User: The target is a DUF4242 domain-containing protein from an unclassified Bosea, possibly just one domain of it: MLVRLDRATLKRMKRDARVVFPGVCHAQALEAMARGLGASSFNELRDFGRNYGAILWDSDDSEADKFLRIRGASAQPGGLANLVKGHVIDHEAVPGFDVWIRASGARAGANCVK

The starting design is a 71-residue minibinder: SRRAEILAILEGYPTPEERIEALGQIRVDLAREGLEAISDPSKSREERRRLKREYNRALPIASDILREVAA

This is the structural model for those sequences.
């Protein structure tokens, strides 16, 4: 699935990470989220979102679970899937998939396009 | 490298405006290809994970080149 990482989406996911990944501090919840989505750190995930606006996720949350388990914690039922729910880009349902992808890149070069 | 491959494609587009449009299409194609690759039931979980990482690495490279062309 293709998961949104625009500023508004990331803000909501950061808030919800505290609920989905209980038993760790907020910073560790953000790191668990980032590793589950395939980034090496939350800072890397945030920078990826700024550069592209989305990330490919294969529904494999094993890295988030591993990060939490080492720290004596576990995700809520559903885990990372519940965190990304409602933030997935449905390329089959919307003719705007291509428009959304192009717009994400345009934000990176907006000053030049104008 | 991925960067060199994209730059080679752009050599066929003489103006910055044409290059910006081509990069938009390259980004769309990369996103669609990556989504298809990680959703392919004929691939193993390990192969899908490897392809996920590969495409997630490629998408920012196209975005970096877009910023450079638009600068």
């Amino acid at each position: 699935m293709l998961v949104r990482l625009d500023r508004a989406t990331l803000k909501r996911m950061k808030r919800d990470a505290r609920v989905v990944f209980p038993g760790v501090c907020h910073a560790q919840a953000l790191e668990a989220m980032a590793r589950g989505l395939g980034a090496s750190s939350f800072n890397e995930l945030r920078d990826f979102g700024r550069n592209y606006g989305a990330i490919l996720w294969d529904s494999d949350d094993s890295e988030a679970d591993k990060f939490l388990r080492i720290r004596g914690a576990s995700a809520q039922p559903g885990g990372l899937a519940n965190l990304v729910k409602g933030h997935v880009i449905d390329h089959e349902a919307v003719p705007g998939f291509d428009v959304w992808i192009r717009a994400s890149g345009a934000r990176a070069g907006a000053n030049c396009v104008k | 490298s991925r960067r060199a491959e994209i730059l080679a494609i752009l050599e066929g587009y003489p103006t910055p405006e044409e290059r910006i449009e081509a990069l938009g299409q390259i980004r769309v194609d990369l996103a669609r290809e990556g989504l298809e690759a990680i959703s392919d039931p004929s691939k193993s979980r390990e192969e899908r994970r490897r392809l996920k990482r590969e495409y997630n690495r490629a998408l920012p490279i196209a975005s970096d080149i877009l910023r450079e062309v638009a600068a």

How does it sit?

Expert: All structures and changes in binding here are computed, and none has been checked by experiment. The binder uses its second and third helices. On helix 2, Glu21 and Gln25 meet target Arg102, Arg27 lies against target Tyr52 and Ile101, and Leu35 touches target Met1, Leu56 and His91. On helix 3, Arg45, Arg49 and Lys52 form salt bridges with an acidic target loop carrying Asp58 and Asp60, while Asn56, Leu59 and Pro60 cover target Phe48, Tyr52 and Leu56.

User: What does p.Leu35Ala do to the binder?

Expert: The modelled interface holds about level. Alanine gives up leucine's packing on target Met1 and His91 and only grazes target Leu56. The binder shifts, leaving target Arg102 but bringing its Ala31 against target His91, which may compensate. The starting design remains the parent sequence.

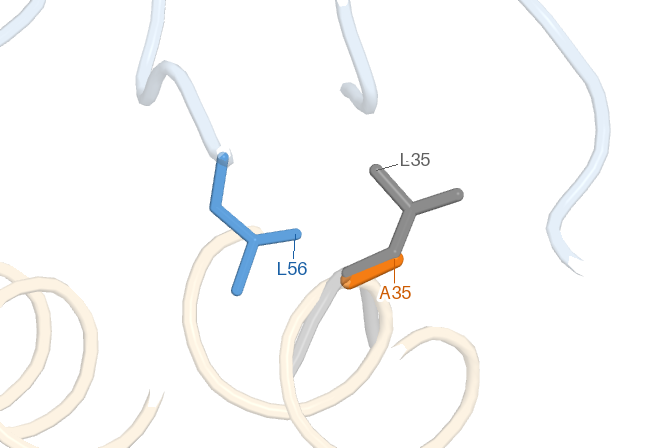
p.Leu35Ala near target Leu56, with the old binder overlaid on the new pose, the old side chain gray, the new one orange and target residues blue. These views use one predicted model apiece and draw its polar contacts as dashes; the description keeps to bonds found in a majority of the models.

User: And p.Lys52Arg?

Expert: This mutant leaves the modelled interface essentially unchanged. Arginine keeps lysine's salt bridge to target Asp58 and packing on target Leu56, and also touches target Trp57. Either long, positive side chain seems to serve, and Lys52 stays.

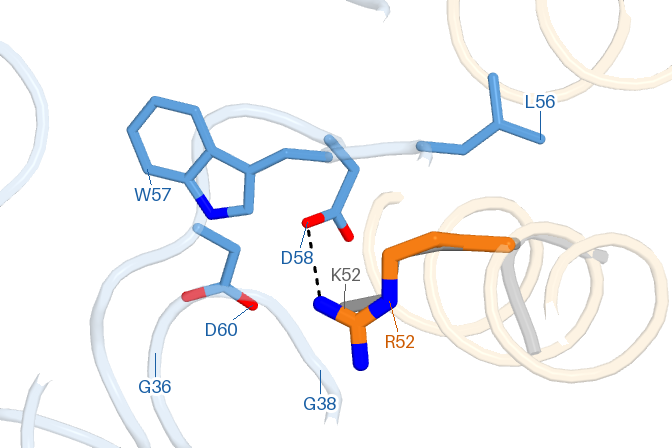
p.Lys52Arg with target Leu56, Trp57, Asp58 and Asp60.

User: What about p.Tyr55Arg?

Expert: The modelled interface deteriorates. Tyrosine, on helix 3, only brushes target Leu56, and the mutant cannot be placed reliably, so the contacts offer no explanation. Tyr55 is kept.

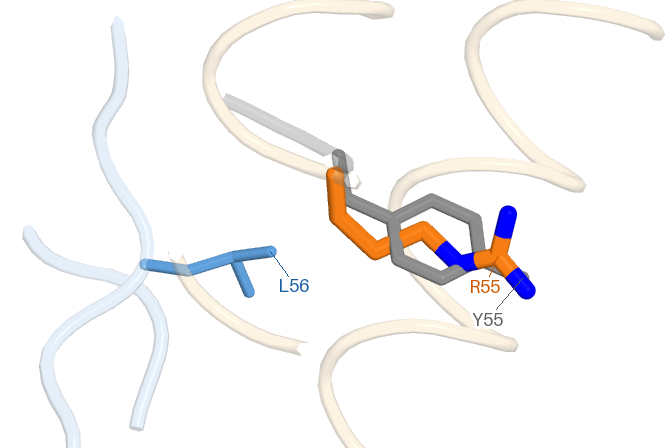
p.Tyr55Arg beside target Leu56.

User: How does p.Arg49Glu fare?

Expert: It makes the modelled interface deteriorate. Arginine pairs with target Asp60, whereas glutamate puts a negative charge near both Asp58 and Asp60 of that loop. Attraction probably turns into repulsion, and the mutation is dropped.

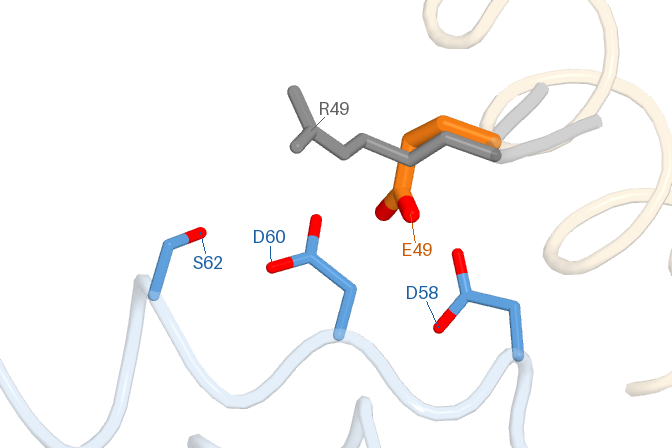
p.Arg49Glu with target Asp58, Asp60 and Ser62.

User: What happens with p.Pro60Asn?

Expert: The modelled interface improves. Like proline, asparagine rests on target Phe48, but its amide also reaches target Asn51 and hydrogen-bonds to it. Binder Ile38, Leu59 and Ser63 gain packing, while binder Arg67 leaves target Ala108. Removing a proline may also let helix 3 settle more regularly. This mutant becomes the parent sequence.

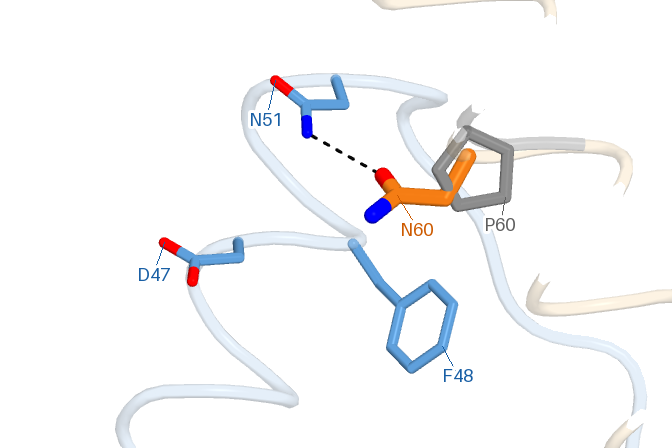
p.Pro60Asn with target Asp47, Phe48 and Asn51.

User: And p.Glu68Arg on top of that?

Expert: With it, the modelled interface improves, though the contacts do not show why. Neither residue, near the end of helix 3, touches the target consistently. Binder Ser63 gains packing on target Tyr52, while binder Leu35 loses target Leu2 and binder Asp64 loses a hydrogen bond to target Asn51. Arg68 joins the parent sequence.

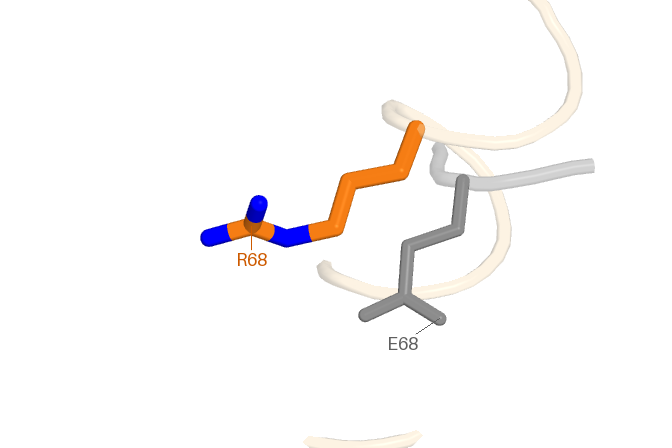
p.Glu68Arg, with no target residue near enough to draw.

User: What does p.Leu66Ala do?

Expert: Here the modelled interface deteriorates. Leucine lies against target Gly105, and alanine appears too short to maintain any contact. Binder Arg27 also loses a hydrogen bond to target Ser104. Leu66 stays.

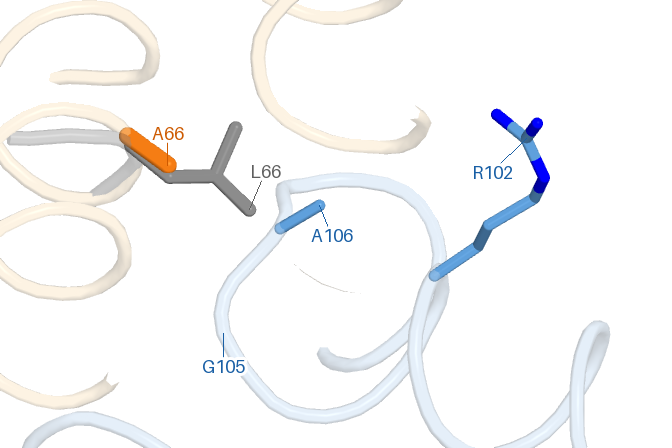
p.Leu66Ala with target Arg102, Gly105 and Ala106.

User: What about p.Gly24Arg?

Expert: The modelled interface improves in this mutant. Glycine, on helix 2, hardly meets target Arg102, while arginine extends to target Asp98 and forms a salt bridge. The binder shifts: its Arg27 also pairs with Asp98 and lies on target Tyr52, and its Val28 meets target Pro95. Binder Glu21 and Gln25 release target Arg102. The new arrangement seems to outweigh that loss, and Arg24 enters the parent sequence.

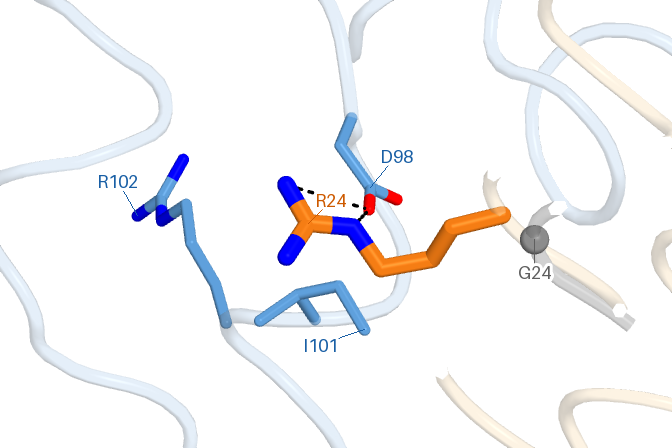
p.Gly24Arg with target Asp98, Ile101 and Arg102.

User: And p.Arg24Lys?

Expert: The modelled interface deteriorates sharply. Despite its positive charge, lysine leaves target Asp98 and lies against target Arg102. Binder Arg27 loses Asp98 too, and the earlier bonds from binder Glu21 and Gln25 to Arg102 return. Placing a positive side chain beside a target arginine may add to the cost. Arg24 is retained.

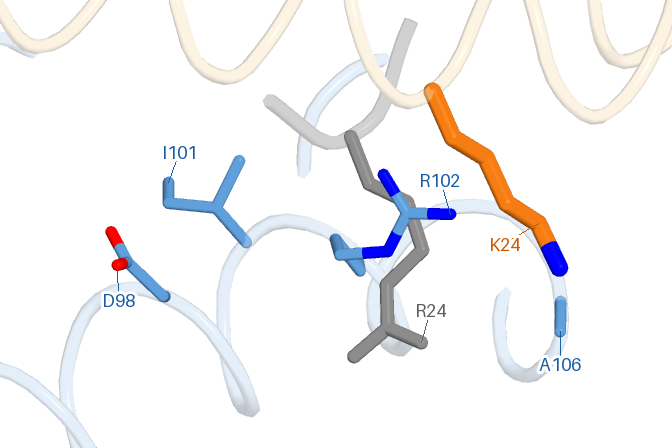
p.Arg24Lys with target Asp98, Ile101 and Arg102.

User: How does p.Ser63Ile turn out?

Expert: There is a large deterioration in the modelled interface. Serine hydrogen-bonds to the backbone of target Asn51 and fits against target Tyr52. Isoleucine, bulkier and without a hydroxyl, keeps only the packing on Asn51, and helix 2 loses contacts with target His91, Pro95 and Asp98. The site seems to suit a small polar residue, so Ser63 stays.

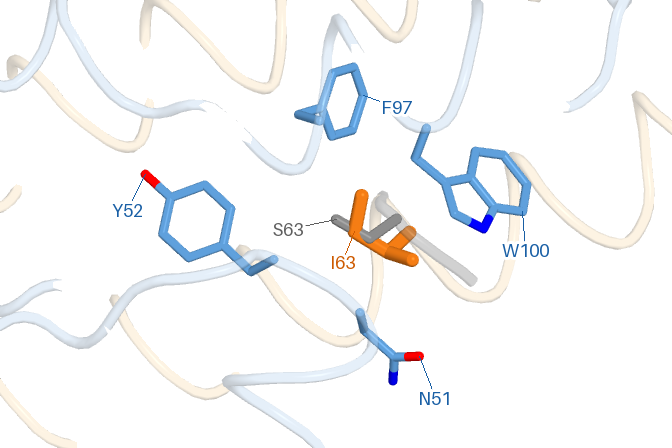
p.Ser63Ile with target Asn51, Tyr52, Phe97 and Trp100.

User: What about p.Arg49Tyr?

Expert: The modelled interface deteriorates with tyrosine. It rests on target Glu63, forfeiting arginine's salt bridge to target Asp60 and hydrogen bond to target Ser62, and the binder shifts. Together with the glutamate mutant, this suggests the acidic loop favors a positive partner. Arg49 remains.

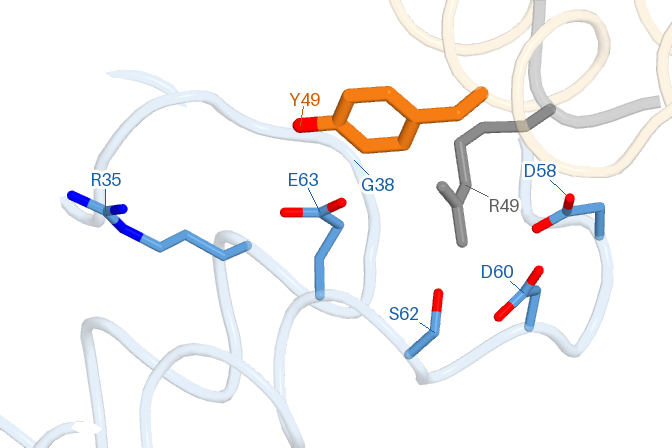
p.Arg49Tyr with target Asp58, Asp60, Ser62 and Glu63.

User: And p.Leu59Val?

Expert: That mutation makes the modelled interface deteriorate greatly. Leucine spans target Tyr52 and Leu56, but the shorter valine reaches only Tyr52. Binder Arg27 and Val28 also lose their hold on target Asp98 and Pro95. Leucine's reach probably helps seat the binder, and it is kept.

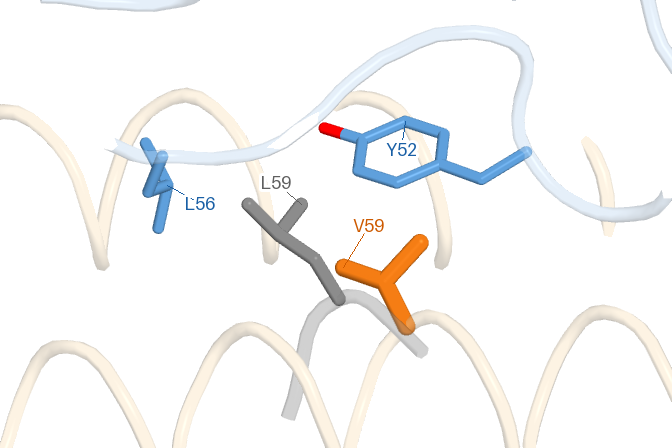
p.Leu59Val with target Tyr52 and Leu56.

User: What does p.Asn60Pro do?

Expert: The modelled interface deteriorates markedly. Proline keeps the contact with target Phe48 but loses target Asn51, and helix 2 gives up contacts with target His91, Pro95 and Asp98. This agrees with the earlier swap in the other direction, and Asn60 stays.

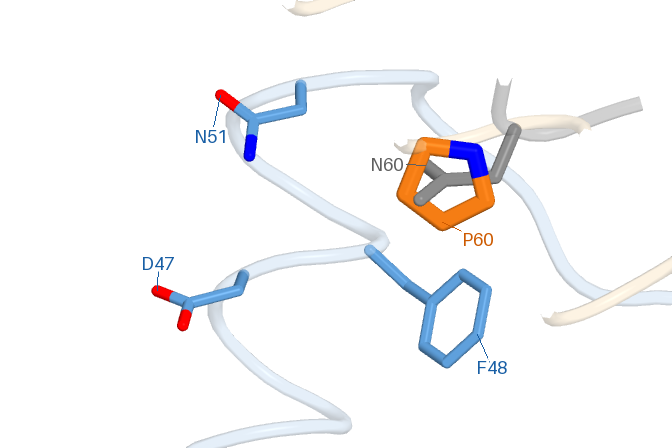
p.Asn60Pro with target Asp47, Phe48 and Asn51.

User: How about p.Asn56Asp?

Expert: A steep deterioration of the modelled interface follows. Asparagine lies on target Phe48 and Leu56 and hydrogen-bonds to the Leu56 backbone. Aspartate has a similar shape, but it is charged and its side chain cannot donate a hydrogen bond. The binder adopts another pose, with Asp56 bonding to target Asn51 and Tyr52. The mutation is not kept.

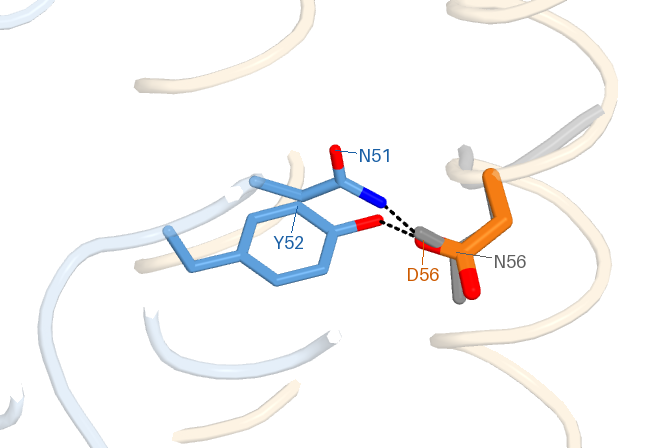
p.Asn56Asp with target Asn51 and Tyr52, the old binder overlaid on the new pose.

User: And p.Arg24Leu?

Expert: The modelled interface is about as good as before. Leucine trades the salt bridge with target Asp98 for packing on target Arg102, so that bridge is apparently dispensable. Lysine also lies against Arg102 yet fares much worse, perhaps because it brings a like charge that leucine lacks. The parent sequence keeps Arg24.

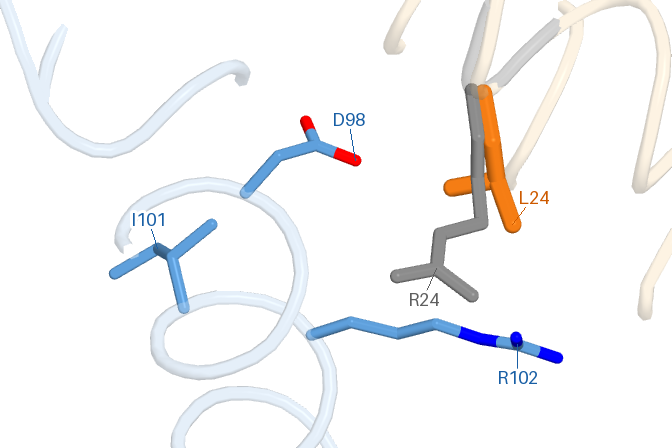
p.Arg24Leu with target Asp98, Ile101 and Arg102.

User: What happens with p.Asn56Thr?

Expert: The modelled interface deteriorates substantially. Threonine still touches target Phe48 but loses both the packing and the backbone hydrogen bond at target Leu56, although binder Ile38 picks up target Trp57. As with aspartate, the likely cause is the missing amide and its hold on that target strand. Asn56 stays.

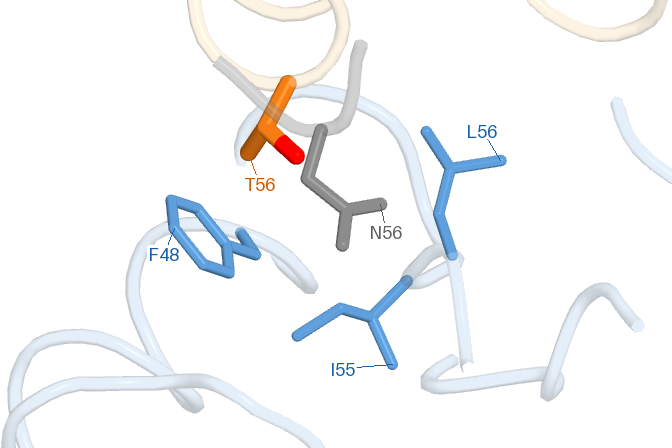
p.Asn56Thr with target Phe48, Ile55 and Leu56.

User: Which design comes out best overall?

Expert: It is p.Gly24Arg+p.Pro60Asn+p.Glu68Arg, whose modelled interface is confidently placed and improves greatly on the start: SRRAEILAILEGYPTPEERIEALRQIRVDLAREGLEAISDPSKSREERRRLKREYNRALNIASDILRRVAA

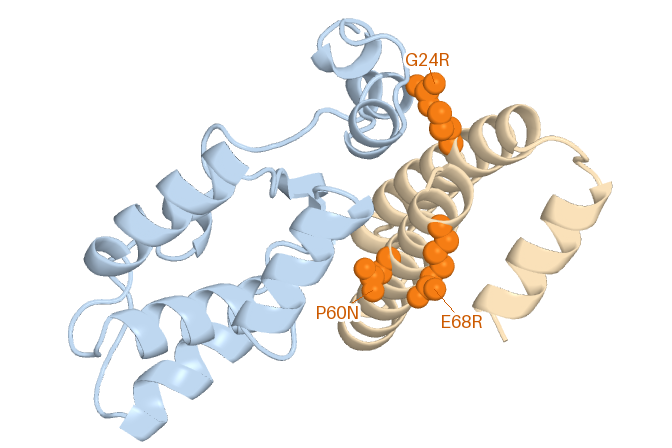
The final complex, with the target pale blue, the binder pale orange and the side chains changed from the start as orange spheres.

User: So what does this target want from a binder?

Expert: The predictions favor a closely fitted helix 3 over target Phe48, Asn51, Tyr52 and Leu56. On the binder, that means an asparagine amide at 56 for the target backbone, leucine at 59 to span the hydrophobic surface, asparagine at 60 and a small polar serine at 63. Target Asp58 and Asp60 favor positive partners: arginine at binder position 49 and lysine or arginine at 52.

On helix 2, arginine at 24 joins Arg27 at target Asp98, though leucine at 24 does about as well, and position 35 tolerates alanine. Arg68 and Tyr55 are favored for reasons the contacts leave open.

The predictions argue against lysine at 24, glutamate or tyrosine at 49, arginine at 55, aspartate or threonine at 56, proline at 60, isoleucine at 63, and shortening the leucines at 59 and 66.